# Point mutations in a minibinder against a YDG/SRA domain

The binder covers a surface of strands, loops and a short helical stretch on a YDG/SRA domain-containing protein from Sphingobacteriaceae. This surface combines a hydrophobic patch of phenylalanine, leucine and proline with several acidic side chains.

Target sequence: MTKPIIFGEIKGIPEGYQFEDRRIMMKDSFRRNWAGGIDGTGKTGVAAIVLLGGYADDEDLGDTIIYTGAGGNEGDSKKQTKDQDWNNRGNAGLLKSMDEGLPVRVIRGAKHKTPFSPKQGYKYAGLYSVIDAWQEVGKSGFKICRYKLEYTGINPHRKTTEEIELDYSTKEKKEPKASF

Starting design, a helical minibinder of 71 residues: DRELERRRRYLKAVINRAFSRGIPEEEIRAVLDPARYRALIKNGTPEELQEYEKGLRELLRRHGVEFEPLR

Predicted starting complex, target first:
Amino acid sequence: MTKPIIFGEIKGIPEGYQFEDRRIMMKDSFRRNWAGGIDGTGKTGVAAIVLLGGYADDEDLGDTIIYTGAGGNEGDSKKQTKDQDWNNRGNAGLLKSMDEGLPVRVIRGAKHKTPFSPKQGYKYAGLYSVIDAWQEVGKSGFKICRYKLEYTGINPHRKTTEEIELDYSTKEKKEPKASF
Amino acid sequence: DRELERRRRYLKAVINRAFSRGIPEEEIRAVLDPARYRALIKNGTPEELQEYEKGLRELLRRHGVEFEPLR
């Protein structure tokens, strides 16, 4: 891949845009690579991340996200089997984006189960900023890299977290599955 | 503390607007000045952050990009 990394919003891909699979997200440099959910390195900074549902320690409050760095995750489980490291390419890249004020495109996958996530595929959540980073012992007993991201995009039509949660709760109550 | 968080969030939104509206990245990075940004975001007063953000808003203005001031 020789495409340059692009920070910020990508023309033609507004907040709320949905992708059916990971390959489509590589279109127009929205993501340059797919590995591990983090697009960027310690040399470039990180331009995009994906919440894939693969890390038990992820916390998603909508406009605030506590994101788990890369590494130590077993292939078919959410369980950490070793400590995460600041020197991992993506982990170093998130630190660079925090330190240099670089925007991060956040994408939610359907396997990341929240009111903010799409039912299927992937959905672009807008621009966030990394505002804090630290290490702590995670749920599996190993040290993880954690990153606090805050929505810092500029979409005037964005619903608030409260509106999304209310709509989600109301929709569940008004449209029960076929229970005649 | 609350004023400081409000100024930090606004500053980041201004930066994100600059990256999203076709301003050449090298111009953004020159005004952003990462070492200064890092120091200000960690240790800057609301007044220092406000002064720093003026340079970014001027960059936006030079490129015809509108952005409302913090109220």

On binder helix 1, F19 rests against target F7, L102 and P103, while N16 hydrogen-bonds to target T152 and contacts P103 and L127. Binder S20 hydrogen-bonds to the backbone of target E9. On helix 3, P34 and Y37 cover the target segment from D99 to G101. Binder R9, R29 and R38 form salt bridges with target E150, E100 and D99, respectively.

Each mutation is made on the best design so far. All structures are computational predictions, and all outcomes are scored from the modelled interface rather than measured.

## Design 1: R17G

R17G removes a helix 1 side chain that lies against target I154. The variant scores far below the starting design. Glycine only grazes I154, the binder shifts, F19 loses target L102, and S20 loses its hydrogen bond to target E9. The flexibility of glycine probably unsettles the helix that carries these residues.

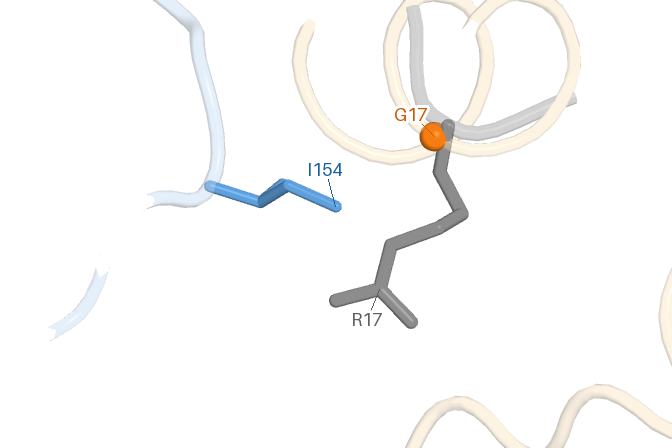
R17G beside target I154, with the old side chain in gray, the new residue in orange and the target in blue. In every panel, a dashed line is a polar contact in that particular model; only those that persist from model to model count as bonds in the text.

## Design 2: F19I

F19I places isoleucine where the binder's ring meets target F7, L102 and P103. Predicted binding is greatly reduced. The binder can no longer be placed reliably on the target. A shorter, β-branched side chain probably cannot cover the patch as a ring does, despite being hydrophobic.

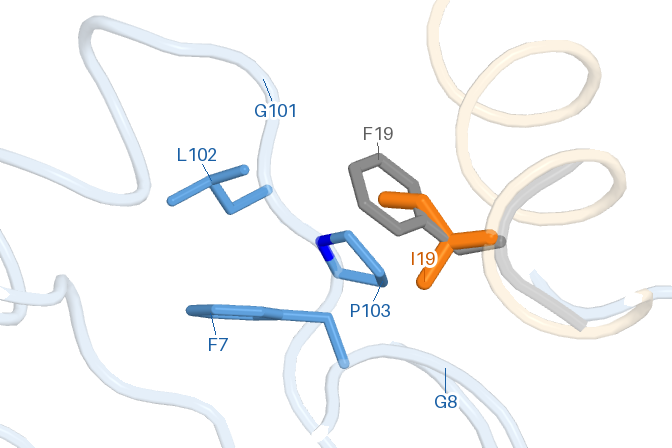
F19I laid onto the earlier pose, with target F7, L102 and P103.

## Design 3: F19T

F19T exchanges the same ring, seated on target F7, L102 and P103, for threonine. This is computed to be highly unfavorable. No dependable binding mode emerges, plausibly because a small, partly polar residue offers the patch little surface to bury.

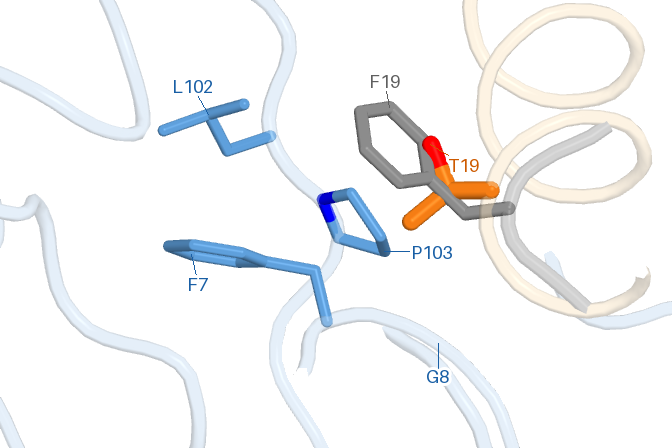
F19T superimposed on the earlier pose, near target F7, L102 and P103.

## Design 4: S20Q

S20Q lengthens the helix 1 residue that touches target E9 and hydrogen-bonds to its backbone. The design is expected to be a much weaker binder. Glutamine contacts target E9, L127 and I154 and bonds to the I154 backbone instead, while binder R9 loses its salt bridge to target E150. The site appears to suit a short polar group, and the added contacts do not offset the losses.

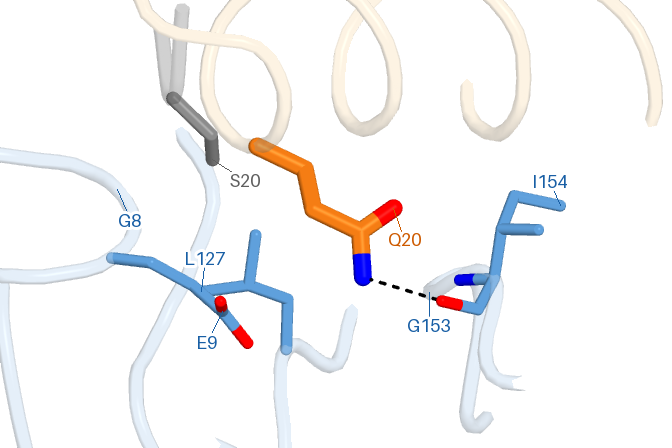
S20Q among target E9, L127 and I154.

## Design 5: R29S

R29S shortens the helix 2 residue that forms a salt bridge with target E100. Predicted binding is reduced. Serine makes no persistent contact with the target, presumably because it cannot span the gap to E100.

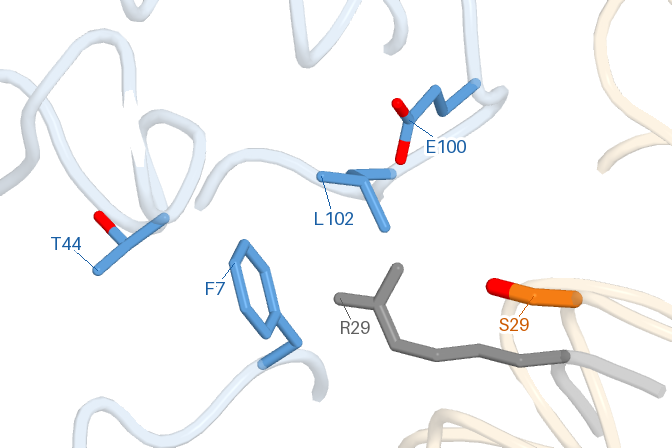
R29S with target F7, T44, E100 and L102.

## Design 6: Y37K

On helix 3, Y37K replaces a ring that lies across target D99, E100 and G101. The variant scores far below the starting design, and its position on the target becomes uncertain. Although lysine complements the local acidic charge, this segment seems to need the broad face of a ring.

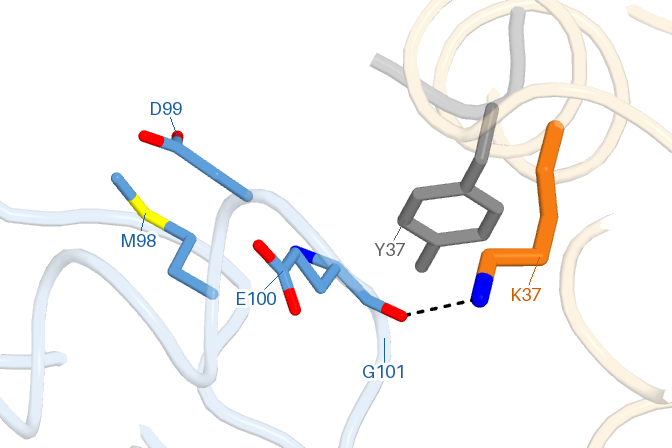
Y37K beside target M98, D99, E100 and G101.

## Design 7: K12R

K12R keeps a positive charge at the helix 1 position that touches target S129, I131 and T152. Predicted binding is improved, and this becomes the best design so far. Arginine meets the same residues, so the contacts alone do not explain the gain. Its flat guanidinium group may fit the surface more fully than the amine of lysine.

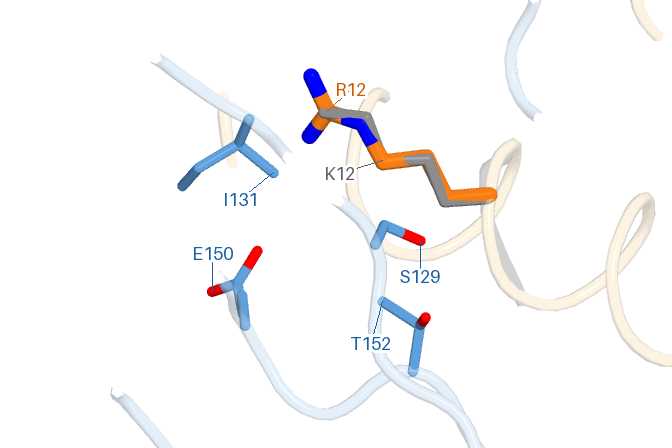
K12R with target S129, I131, E150 and T152.

## Design 8: R12S

R12S trades the new arginine, lying along target S129, I131 and T152, for serine. The mutation is computed to be strongly unfavorable relative to the K12R design. Serine retains only T152, and binder N16 loses contact with target P103. A long side chain is probably needed to reach the strand bearing S129 and I131.

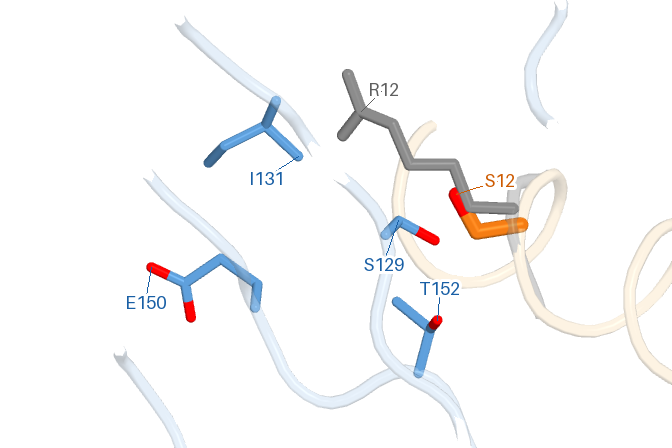
R12S near target S129, I131, E150 and T152.

## Design 9: R17E

R17E reverses the charge of the helix 1 residue resting on target I154. The variant scores above the K12R design, so K12R and R17E are both carried forward. Glutamate only brushes I154, but binder R29 now lies against target E100 and hydrogen-bonds to its backbone. The gain comes even though binder R12 loses target S129 and binder E25 approaches the similarly charged E100.

Both glycine and glutamate largely give up I154, so that loss is unlikely to explain design 1. Glutamate may preserve the helix while allowing a better arrangement around R29.

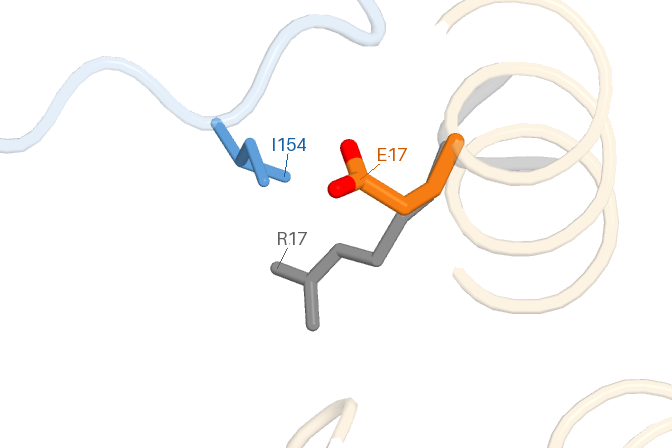
R17E beside target I154.

## Design 10: R29K

R29K substitutes lysine for the arginine that contacts target E100 and bonds to its backbone. The result is expected to be a weaker binder than the best design so far. Lysine forms a salt bridge with E100, and binder E25 is no longer close to that acid, but the new amine sits near positively charged target K96. Charge pairing apparently does not replace the shape and hydrogen bonding of arginine.

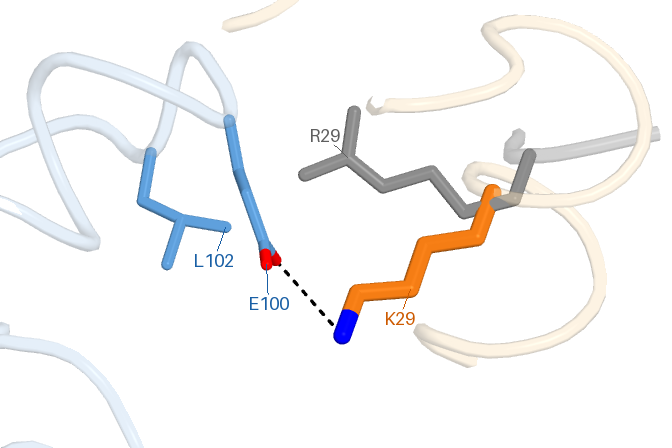
R29K with target E100 and L102.

## Design 11: I15L

I15L moves the branch point of a helix 1 side chain that makes only glancing contact with target G101. Predicted binding is sharply reduced, and the binder has no well-defined placement. So marginal a contact does not account for this. The shape of isoleucine may matter for packing within the binder.

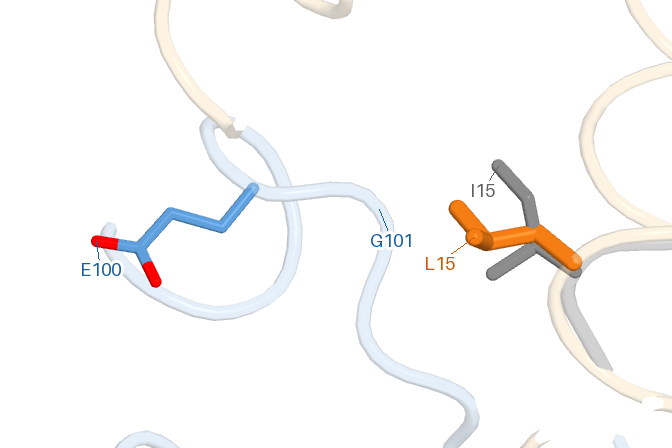
I15L laid onto the earlier pose, near target E100 and G101.

## Design 12: F19Y

F19Y adds a hydroxyl to the ring that covers target F7, L102 and P103. Predicted binding is essentially unchanged, and F19 is retained. Tyrosine covers the same residues, suggesting that the shared six-membered ring is what matters. Elsewhere, binder R12 regains target S129 and binder E25 moves clear of target E100, while binder R29 loses its packing and backbone bond there and nears target K96. These shifts may roughly cancel.

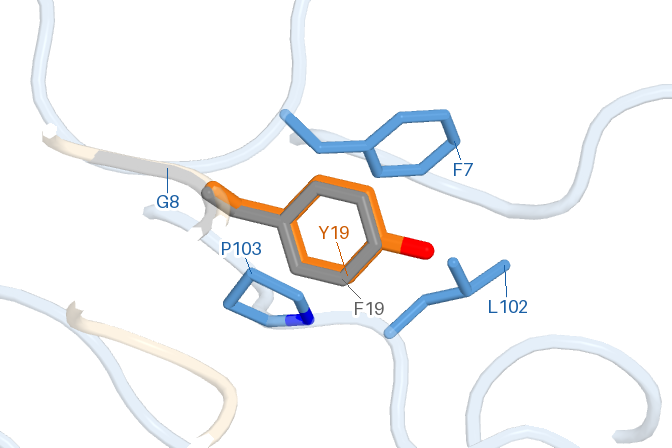
F19Y against target F7, L102 and P103.

## Design 13: R21A

R21A truncates a helix 1 arginine that has no lasting contact with the target. The design scores far below the best design so far, and the arrangement of the complex becomes uncertain. Interface contacts offer no explanation. R21 may support the binder's fold or its overall attraction to an acidic surface.

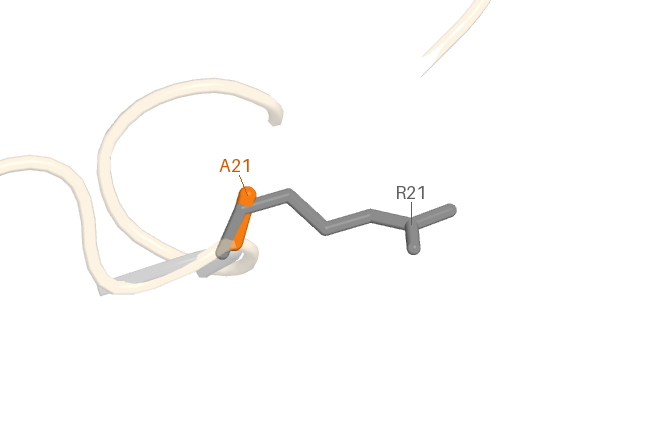
R21A superimposed on the earlier pose, with no target residue close enough to be drawn.

## Design 14: R29H

R29H puts histidine where arginine lies against target E100 and hydrogen-bonds to its backbone. The change is computed to be very unfavorable. No trustworthy binding geometry is found. Histidine is shorter and mostly neutral, so it probably reproduces neither the reach nor the interactions of arginine.

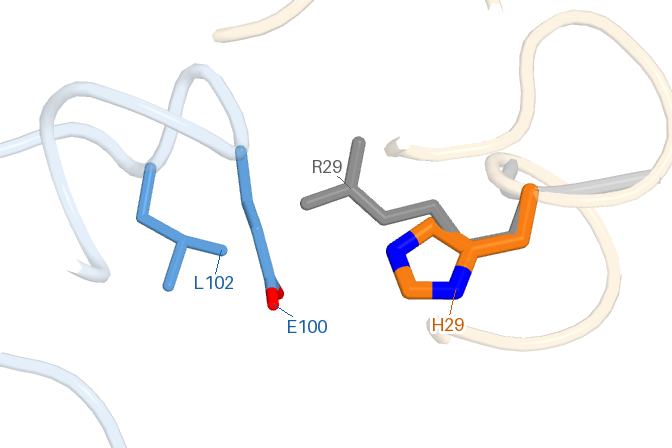
R29H laid onto the earlier pose, beside target E100 and L102.

## Design 15: P34M

P34M replaces the helix 3 proline that touches target E100. This variant is expected to be a far weaker binder. Methionine still touches E100, but binder R29 loses its packing and backbone hydrogen bond there. Compact, rigid proline may maintain the geometry that lets both positions engage E100.

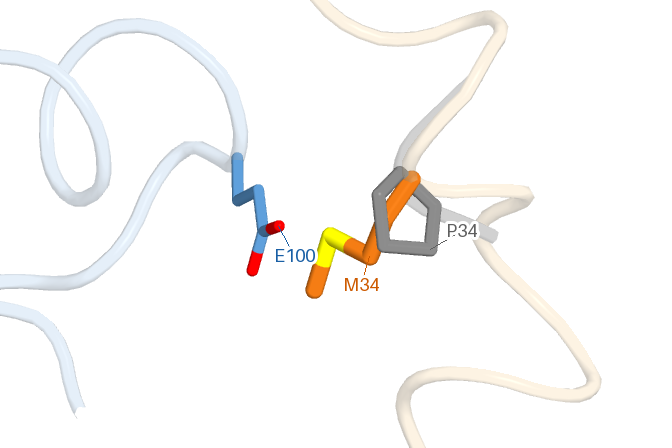
P34M next to target E100.

## Design 16: Y37R

Y37R introduces arginine in place of the ring spanning target D99, E100 and G101. Predicted binding is greatly reduced. The new arginine forms a salt bridge with E100, but the ring's contacts disappear, as do the packing and backbone bond of binder R29. Together with Y37K, this suggests that positive charge cannot substitute for aromatic coverage here.

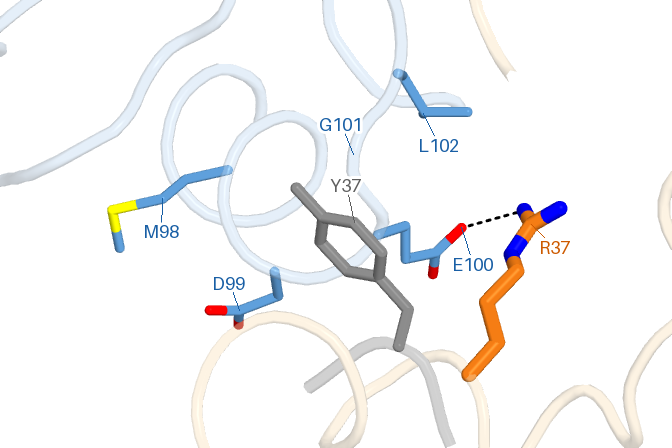
Y37R with target D99, E100 and G101.

## Design 17: F19W

F19W enlarges the ring resting on target F7, L102 and P103. The variant scores below the best design so far. Tryptophan keeps those contacts, and binder E25 is no longer near target E100, but binder R29 loses its packing and backbone bond to that residue. F19Y incurs the same loss without a net penalty, so the extra bulk is a plausible cause.

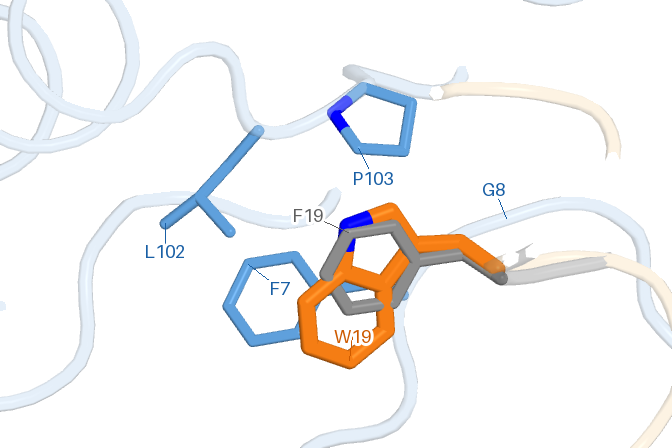
F19W against target F7, L102 and P103.

## Final design and target preferences

The best design overall carries K12R and R17E. It scores far above the starting design, and its interface is predicted with confidence.

Final sequence: DRELERRRRYLRAVINEAFSRGIPEEEIRAVLDPARYRALIKNGTPEELQEYEKGLRELLRRHGVEFEPLR

In this model, binder loop residue F67 contacts target I154, and binder R38 touches target D99 without the initial salt bridge.

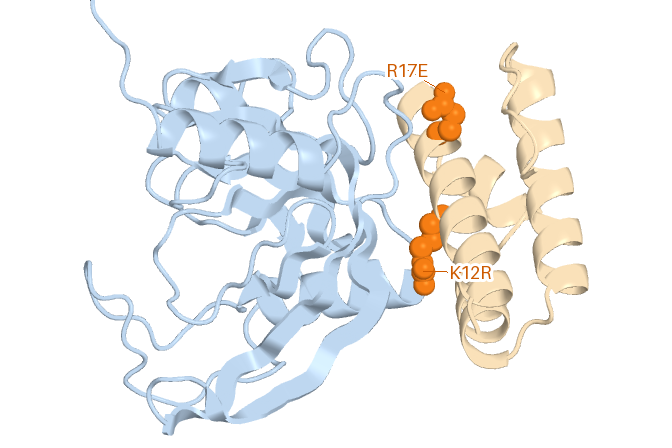
The final complex, with the target in pale blue, the binder in pale orange and the side chains that differ from the start as orange spheres.

The predictions favor phenylalanine or tyrosine at binder position 19, over target F7, L102 and P103, and tyrosine at position 37, across target D99 to G101. They favor arginine at position 12, against target I131 and T152, and at position 29, against target E100. Compact residues are preferred at binder S20, which bonds to the target E9 backbone, and at P34, beside target E100. Glutamate is the best residue tried at position 17, despite little direct contact. Binder R9 and N16 supply polar links to target E150 and T152, although neither is tested by mutation.

The predictions disfavor glycine at position 17, nonaromatic or oversized residues at 19, shorter side chains at 12 or 29, and basic residues at 37, even beside acidic partners. They also favor keeping binder I15 and R21, since little contact with the target does not mean a residue is free to change.